# Side-chain swaps in a nanobody against a rubrerythrin domain protein

Our target is Rubrerythrin diiron-binding domain-containing protein.

Target sequence: MTVNESKFIIQKLIKYSMEELEMAEHYQKMMAHMEDSSAFSKFKEFANQELAHHEYDFSMAMSMAQKLKDENEIADVDEFINGIYKQNQTHWKEKIVWKIANAKPKTSR

Starting nanobody, numbered sequentially along the chain: EVQLVESGGGLVQAGESLRLSCAASGSLASMVYQGWYRQPPGKQREGVAAIGRLGMAFYAESVKGRFAISKANAKNTVYLQMNSLRPEDTAVYYCKVQGLPSDYWGQGTQVTVSS

Predicted starting complex, target first:
């Protein structure tokens, strides 16, 4: 795989991982509006599925980025990799995970 | 169904370290995140750290740089290394699995940090 092919795939995986994180947040926000416990549980399941997909895609991107750096000690690759690391959305992920964990159905008291 | 067993809590002095363990058993393929929550005296339970199936970890701001979460996949065990402990870290610490379709909680282990 060429350097440019690797960069393209890494960027796609980062894009997918951000979309999955955005969907997880969407489902997490919907949980607060569910009065039905079955609907609440289903949206919680969907949010967790998106987080699992996000984690896989992001971790794959990071693994490929590390391999690209290890195999190509050039400034262009170093600059690309630094840009990828800056896209880590740890704060956003933490908020979503904590909100899912503490969520209750609308009628829960 | 997942069962969780915590261990490693206790009484320590400020500045010391503790390591908590959480062994998981049961339907482990359903786990998405495994982590630690704590409930300080008189306060609501709050998230501390979590780790995903593939090893991605994240932390509450108040513990970043002092606590480290890690995973021993062969033992299905998650550890929380707690360094530079402060009296404010005094709480019951709960292991939690965030899974599909359900979440699971441990029974909790007391950590007390004296000044």

Every structure and every change in binding here is a computational prediction, unconfirmed by measurement.

## Round 1: p.Gly52Ile

We begin with p.Gly52Ile in the nanobody's CDR2, which is predicted to weaken binding relative to the starting design, our reference. Isoleucine adds bulk and restricts a backbone that glycine leaves flexible. Neither design is placed reliably on the target, however, so we have no contacts to explain the result. Gly52 stays.

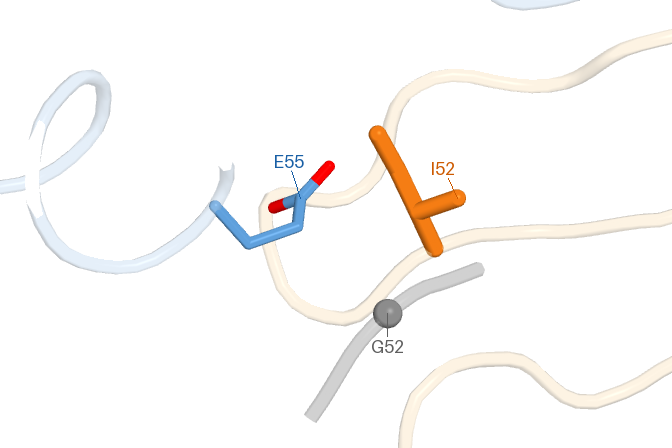
The p.Gly52Ile swap near target Glu55, with the old residue in gray, the new side chain in orange and the target in blue. Here and below, any dashes link polar atoms that lie close in one sampled model; the text counts only contacts that most of the models share.

## Round 2: p.Asp103Arg

With p.Asp103Arg in CDR3, predicted affinity decreases. The swap reverses a charge, but both poses are too uncertain to tell us what that charge faces. We keep the aspartate.

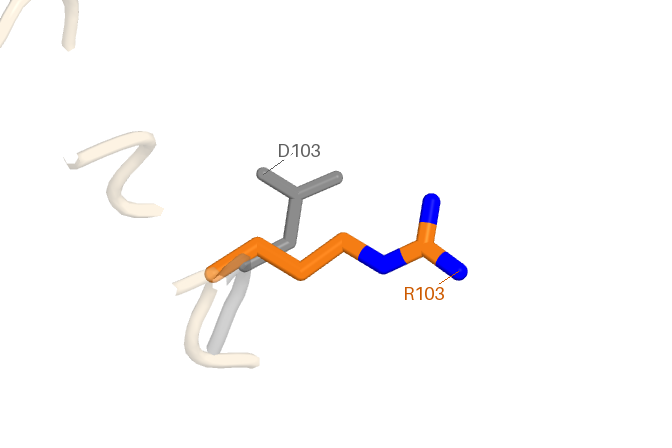
The p.Asp103Arg swap, with the old binder laid onto the new pose and no target residue close enough to draw.

## Round 3: p.Met56Lys

Back in CDR2, p.Met56Lys is predicted to impair binding. A long, neutral side chain becomes a long, positive one. Without a dependable pose for either, the cause remains open, and the reference stands.

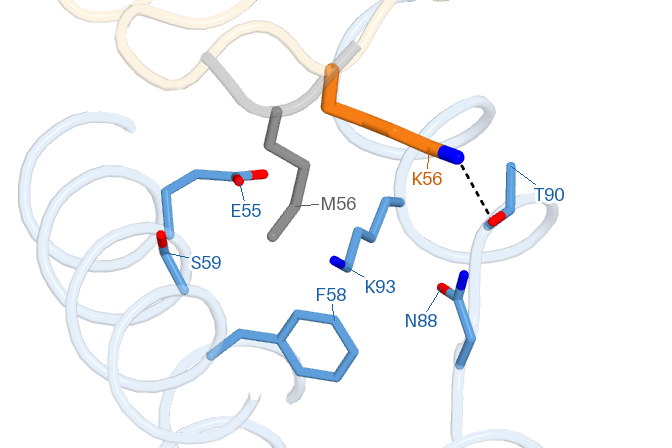
The p.Met56Lys swap with target Glu55, Phe58, Ser59, Asn88, Thr90 and Lys93.

## Round 4: p.Met56Leu

At the same position, p.Met56Leu leaves predicted affinity essentially unchanged. Leucine and methionine are both hydrophobic and similar in size, which may be why. The pose is still unresolved, and we stay with methionine.

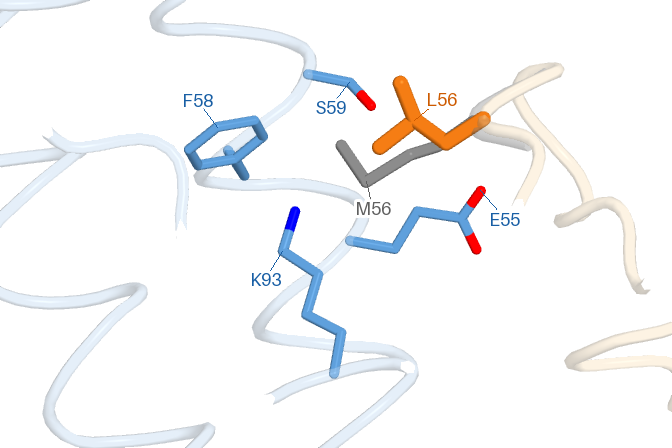
The p.Met56Leu swap with target Glu55, Phe58, Ser59 and Lys93.

## Round 5: p.Asp103Phe

The CDR3 swap p.Asp103Phe is predicted to diminish binding. An aromatic ring, like arginine, does worse than aspartate. Perhaps the negative charge matters, though we lack a trustworthy complex to check. Asp103 remains.

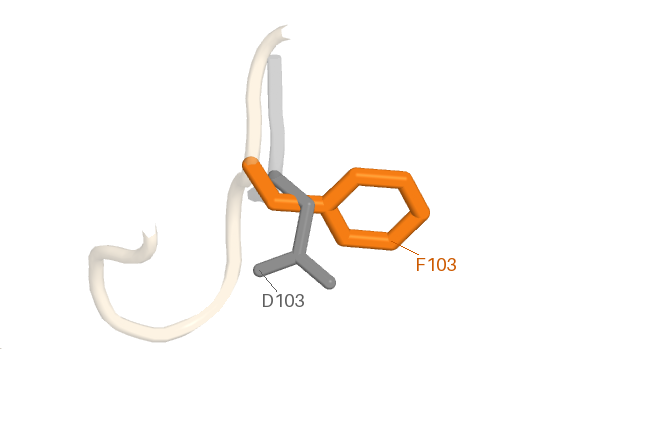
The p.Asp103Phe swap, with the old binder laid onto the new pose and no target residue within drawing range.

## Round 6: p.Tyr33Ser

Turning to CDR1, p.Tyr33Ser is predicted to weaken binding. Serine keeps a hydroxyl but gives up the ring and its reach. With both poses uncertain, we cannot point to a lost contact. We retain tyrosine.

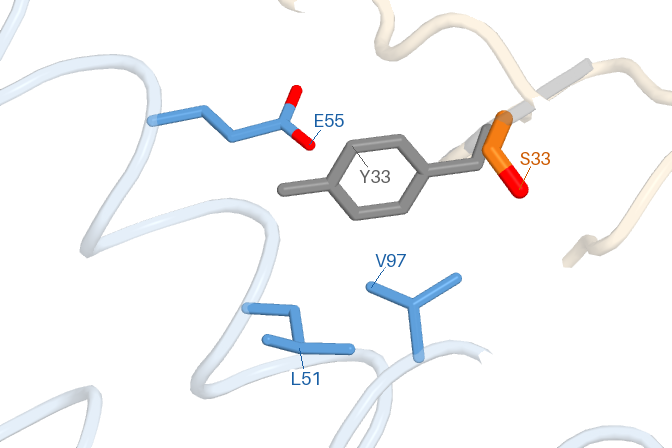
The p.Tyr33Ser swap with target Leu51, Glu55 and Val97.

## Round 7: p.Tyr33Lys

Predicted affinity decreases with p.Tyr33Lys. Lysine has length but no flat aromatic face, so reach alone seems insufficient. That is a guess from chemistry, since the placement is again unreliable. The starting design is still our reference.

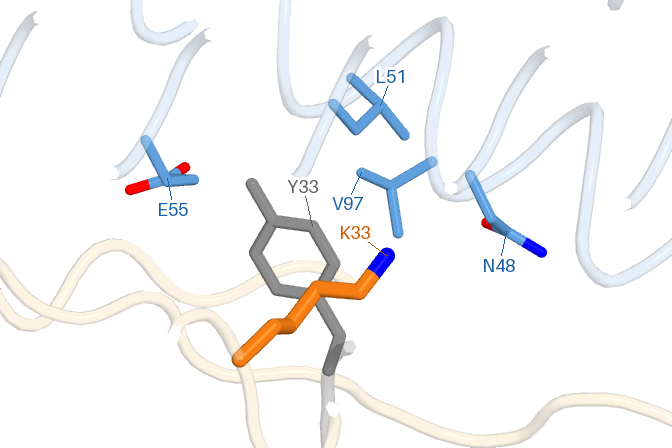
The p.Tyr33Lys swap with target Asn48, Leu51, Glu55 and Val97.

## Round 8: p.Met56Ser

The CDR2 swap p.Met56Ser is predicted to strengthen binding. We now have a credible pose, in which the binder's Ser56 forms a hydrogen bond to Glu55 on a target helix. Given that leucine changed little and lysine did worse, this spot seems to prefer a side chain that is short as well as polar. This design becomes the reference.

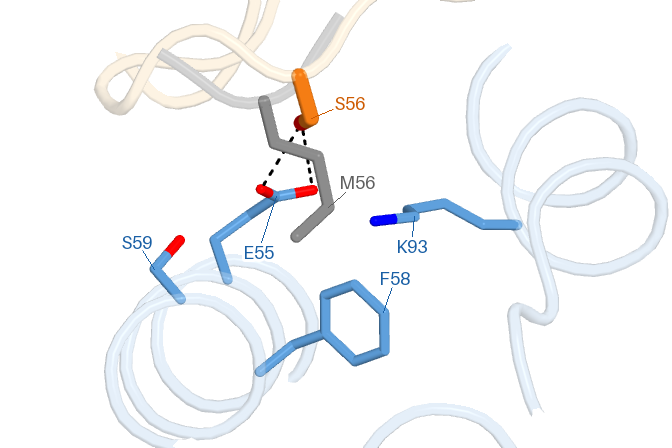
The p.Met56Ser swap with target Glu55, Phe58, Ser59 and Lys93.

## Round 9: p.Phe58Met

Also in CDR2, p.Phe58Met makes no appreciable difference to predicted affinity. The binder's phenylalanine rests against target Thr90, Lys93 and Glu94. Methionine gives up Thr90, keeps the others and reaches Val97 and Trp98. The gains and losses may cancel, and we keep phenylalanine.

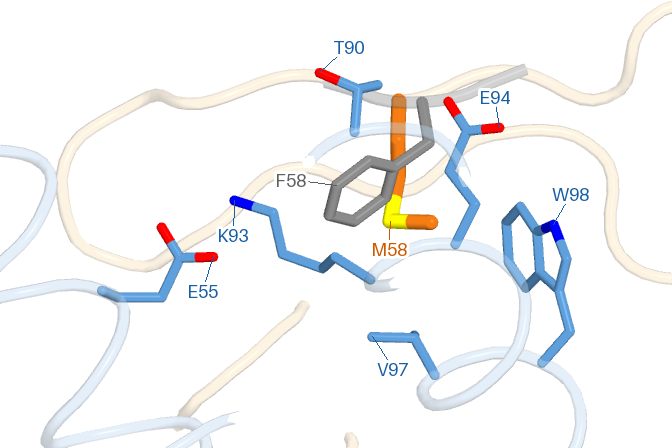
The p.Phe58Met swap with target Glu55, Thr90, Lys93, Glu94, Val97 and Trp98.

## Round 10: p.Leu100Ile

In CDR3, p.Leu100Ile is predicted to boost binding. Leucine lies against target Glu45, Asn48 and Gln49, while isoleucine touches only Asn48 and Gln49, so added contact is not the explanation. Isoleucine branches closer to the backbone, and its shape may suit the loop or this helical surface better. We carry it forward with Ser56.

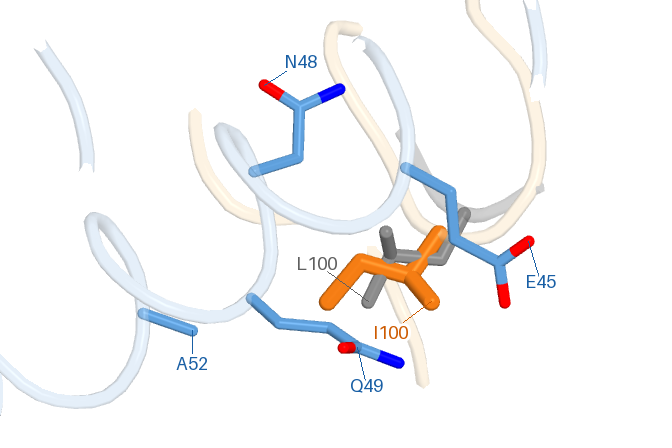
The p.Leu100Ile swap with target Glu45, Asn48, Gln49 and Ala52.

## Round 11: p.Tyr33Ala

With p.Tyr33Ala in CDR1, predicted affinity decreases sharply. In the reference, tyrosine nestles against target Leu51, Glu55 and Val97 and forms a hydrogen bond to Glu55. With alanine, the complex loses its well-defined pose.

Think back to serine and lysine at this position. None of these replacements combines a broad ring for hydrophobic neighbors with a hydroxyl at its tip, which plausibly explains why each fares worse. Tyr33 stays.

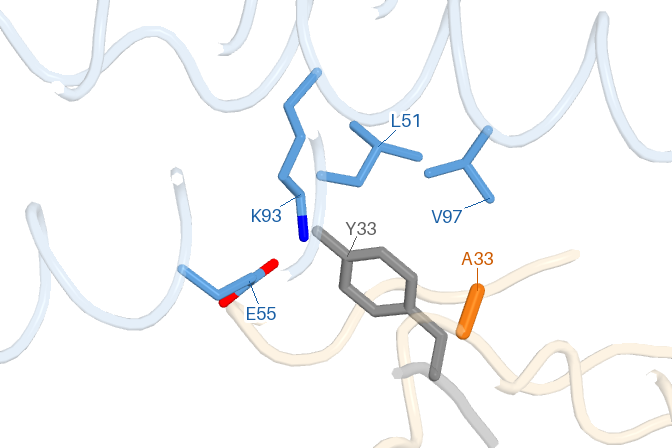
The p.Tyr33Ala swap with target Leu51, Glu55, Lys93 and Val97.

## Round 12: p.Ala50Phe

The CDR2 swap p.Ala50Phe is predicted to impair binding. Alanine sits against target Trp98, whereas phenylalanine meets target Ala101 instead. Elsewhere, binder Tyr37 gains a hydrogen bond to target Asn102, and binder Lys96 loses touch with Ala101. The likely reading is that a small side chain leaves room for the tryptophan and a large ring disturbs that fit. We keep alanine.

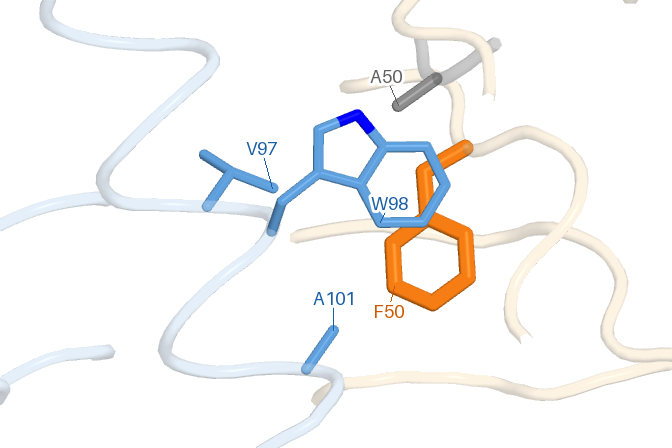
The p.Ala50Phe swap with target Val97, Trp98 and Ala101.

## Round 13: p.Asp103Val

In CDR3, p.Asp103Val is predicted to weaken binding severely. The reference aspartate lies against target Lys44, forms a salt bridge with it and makes a hydrogen bond to target Asn48. Valine can form neither bond, and the variant has no reliable pose. Arginine and phenylalanine also lacked the negative charge, so the pairing with Lys44 probably matters. Asp103 is retained.

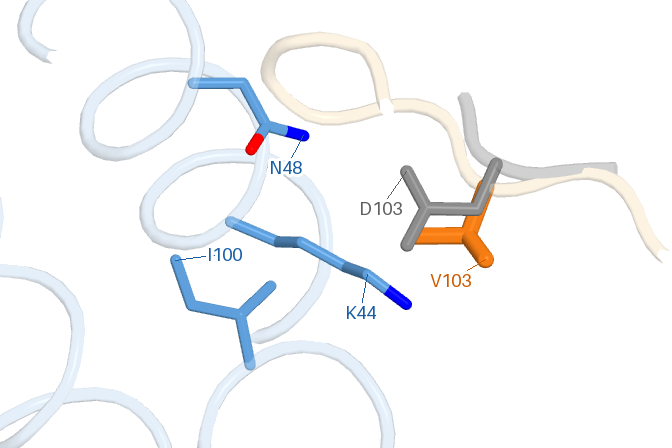
The p.Asp103Val variant laid onto the earlier design's pose, with target Lys44, Asn48 and Ile100.

## Round 14: p.Phe58Val

Predicted affinity holds roughly steady with p.Phe58Val in CDR2. In the current reference, the binder's ring touches target Lys93, Glu94, Val97 and Trp98, and valine keeps all but Val97. Binder Tyr59 gains a backbone hydrogen bond to Glu94, while binder Lys96 loses contact with target Ala101. The ring appears dispensable, but valine offers no clear advantage, so the reference stands.

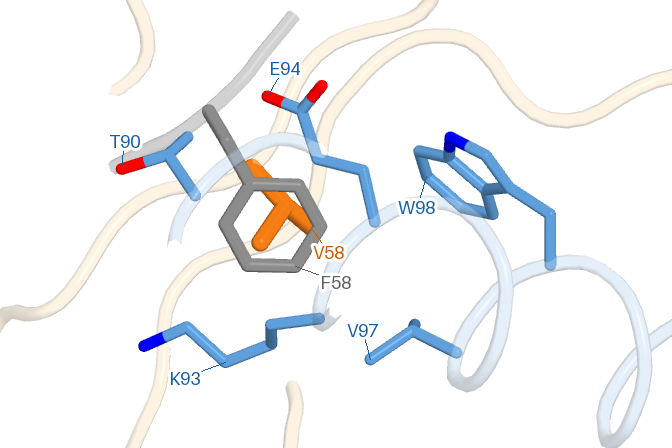
The p.Phe58Val swap with target Thr90, Lys93, Glu94, Val97 and Trp98.

## Round 15: p.Val32Thr

The CDR1 swap p.Val32Thr is predicted to diminish binding greatly. Valine sits against target Leu51 and Ala52, and with threonine the pose becomes uncertain. Notice that the two side chains have nearly the same shape, with a hydroxyl replacing a methyl. We can infer that this hydrophobic patch tolerates a polar group poorly. Val32 remains.

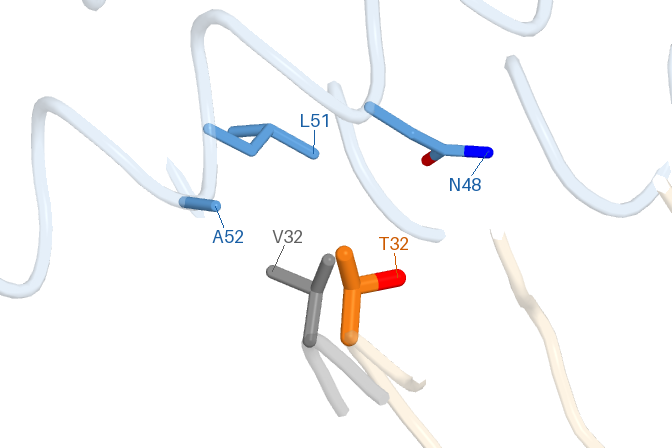
The p.Val32Thr swap with target Asn48, Leu51 and Ala52.

## Round 16: p.Leu54Ser

With p.Leu54Ser in CDR2, predicted affinity increases. Leucine leans on target Tyr56 and Ser59. Serine keeps the Ser59 contact and forms both side-chain and backbone hydrogen bonds to target Glu55.

The neighbors adjust too. Binder Arg53 gains a backbone hydrogen bond to Glu55, binder Ser56 switches its hydrogen bond from Glu55 to target Lys93, and binder Lys96 leaves target Ala101. A small polar residue seems to let the loop gather around the glutamate. This is our new reference.

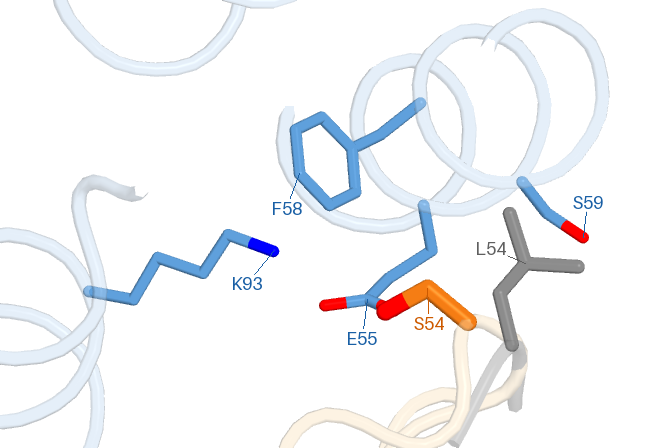
The p.Leu54Ser swap, with the old binder laid onto the new pose, beside target Glu55, Phe58, Ser59 and Lys93.

## Round 17: p.Phe58Met

On this background, p.Phe58Met in CDR2 is predicted to improve binding. Phenylalanine touches target Thr90, Lys93, Glu94, Val97 and Trp98, and methionine retains Lys93, Glu94 and Val97. Meanwhile, binder Arg53 settles against target Glu55 and Ser59, and binder Tyr59 gains a backbone hydrogen bond to Glu94.

Recall that this swap was neutral before Ile100 and Ser54 arrived. Methionine's flexibility may suit the rearranged loop. The Tyr59 bond is unlikely to be the whole story, since valine gained it without benefit. We keep Met58.

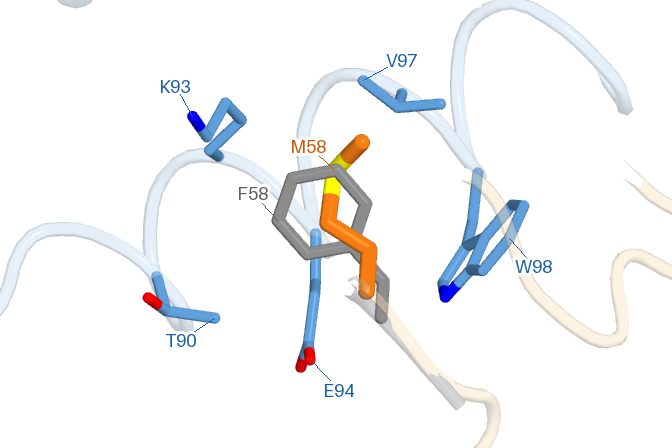
The p.Phe58Met swap with target Thr90, Lys93, Glu94, Val97 and Trp98.

## The resulting design

The best design overall carries p.Leu54Ser, p.Met56Ser, p.Phe58Met and p.Leu100Ile. Its predicted affinity is far higher than the starting design's, and its interface is modelled with confidence.

Final sequence: EVQLVESGGGLVQAGESLRLSCAASGSLASMVYQGWYRQPPGKQREGVAAIGRSGSAMYAESVKGRFAISKANAKNTVYLQMNSLRPEDTAVYYCKVQGIPSDYWGQGTQVTVSS

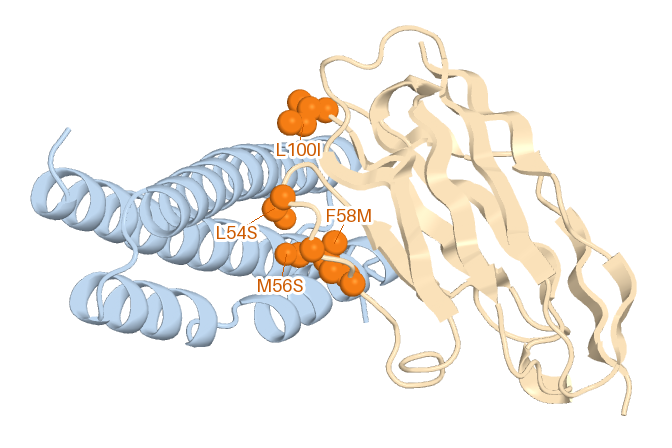
The whole final complex, with the target in pale blue, the binder in pale orange and side chains that differ from the start as orange spheres.

## What this target wants

The predictions favor a binder that matches the hydrophobic and polar patches of the target's helices. Target Leu51 and Ala52 want a nonpolar partner such as binder Val32. Binder Tyr33 spans target Leu51 and Val97 while bonding to Glu55, and target Trp98 suits the small binder Ala50.

Around target Glu55, the models favor short, polar CDR2 side chains. Binder Ser54 bonds to it, supported by the backbone of Arg53. Serine is also preferred at binder position 56, although it has no clear contact in the final model, so its small size may matter most.

Binder position 58 accepts several hydrophobic side chains beside target Lys93, Glu94 and Val97, with methionine favored in the final setting. Glu94 also bonds to the backbone of binder Tyr59 and forms a salt bridge with framework Lys64. In CDR3, Gln98 and Gly99 bond to target Asn48, Ile100 lies beside it, and Asp103 supplies a negative charge for target Lys44.

As for what to avoid, the predictions disfavor polarity at binder position 32, loss of the tyrosine at 33, bulk at 50 and loss of the acid at 103. More tentatively, because those poses were uncertain, they also disfavor isoleucine at 52 and lysine at 56.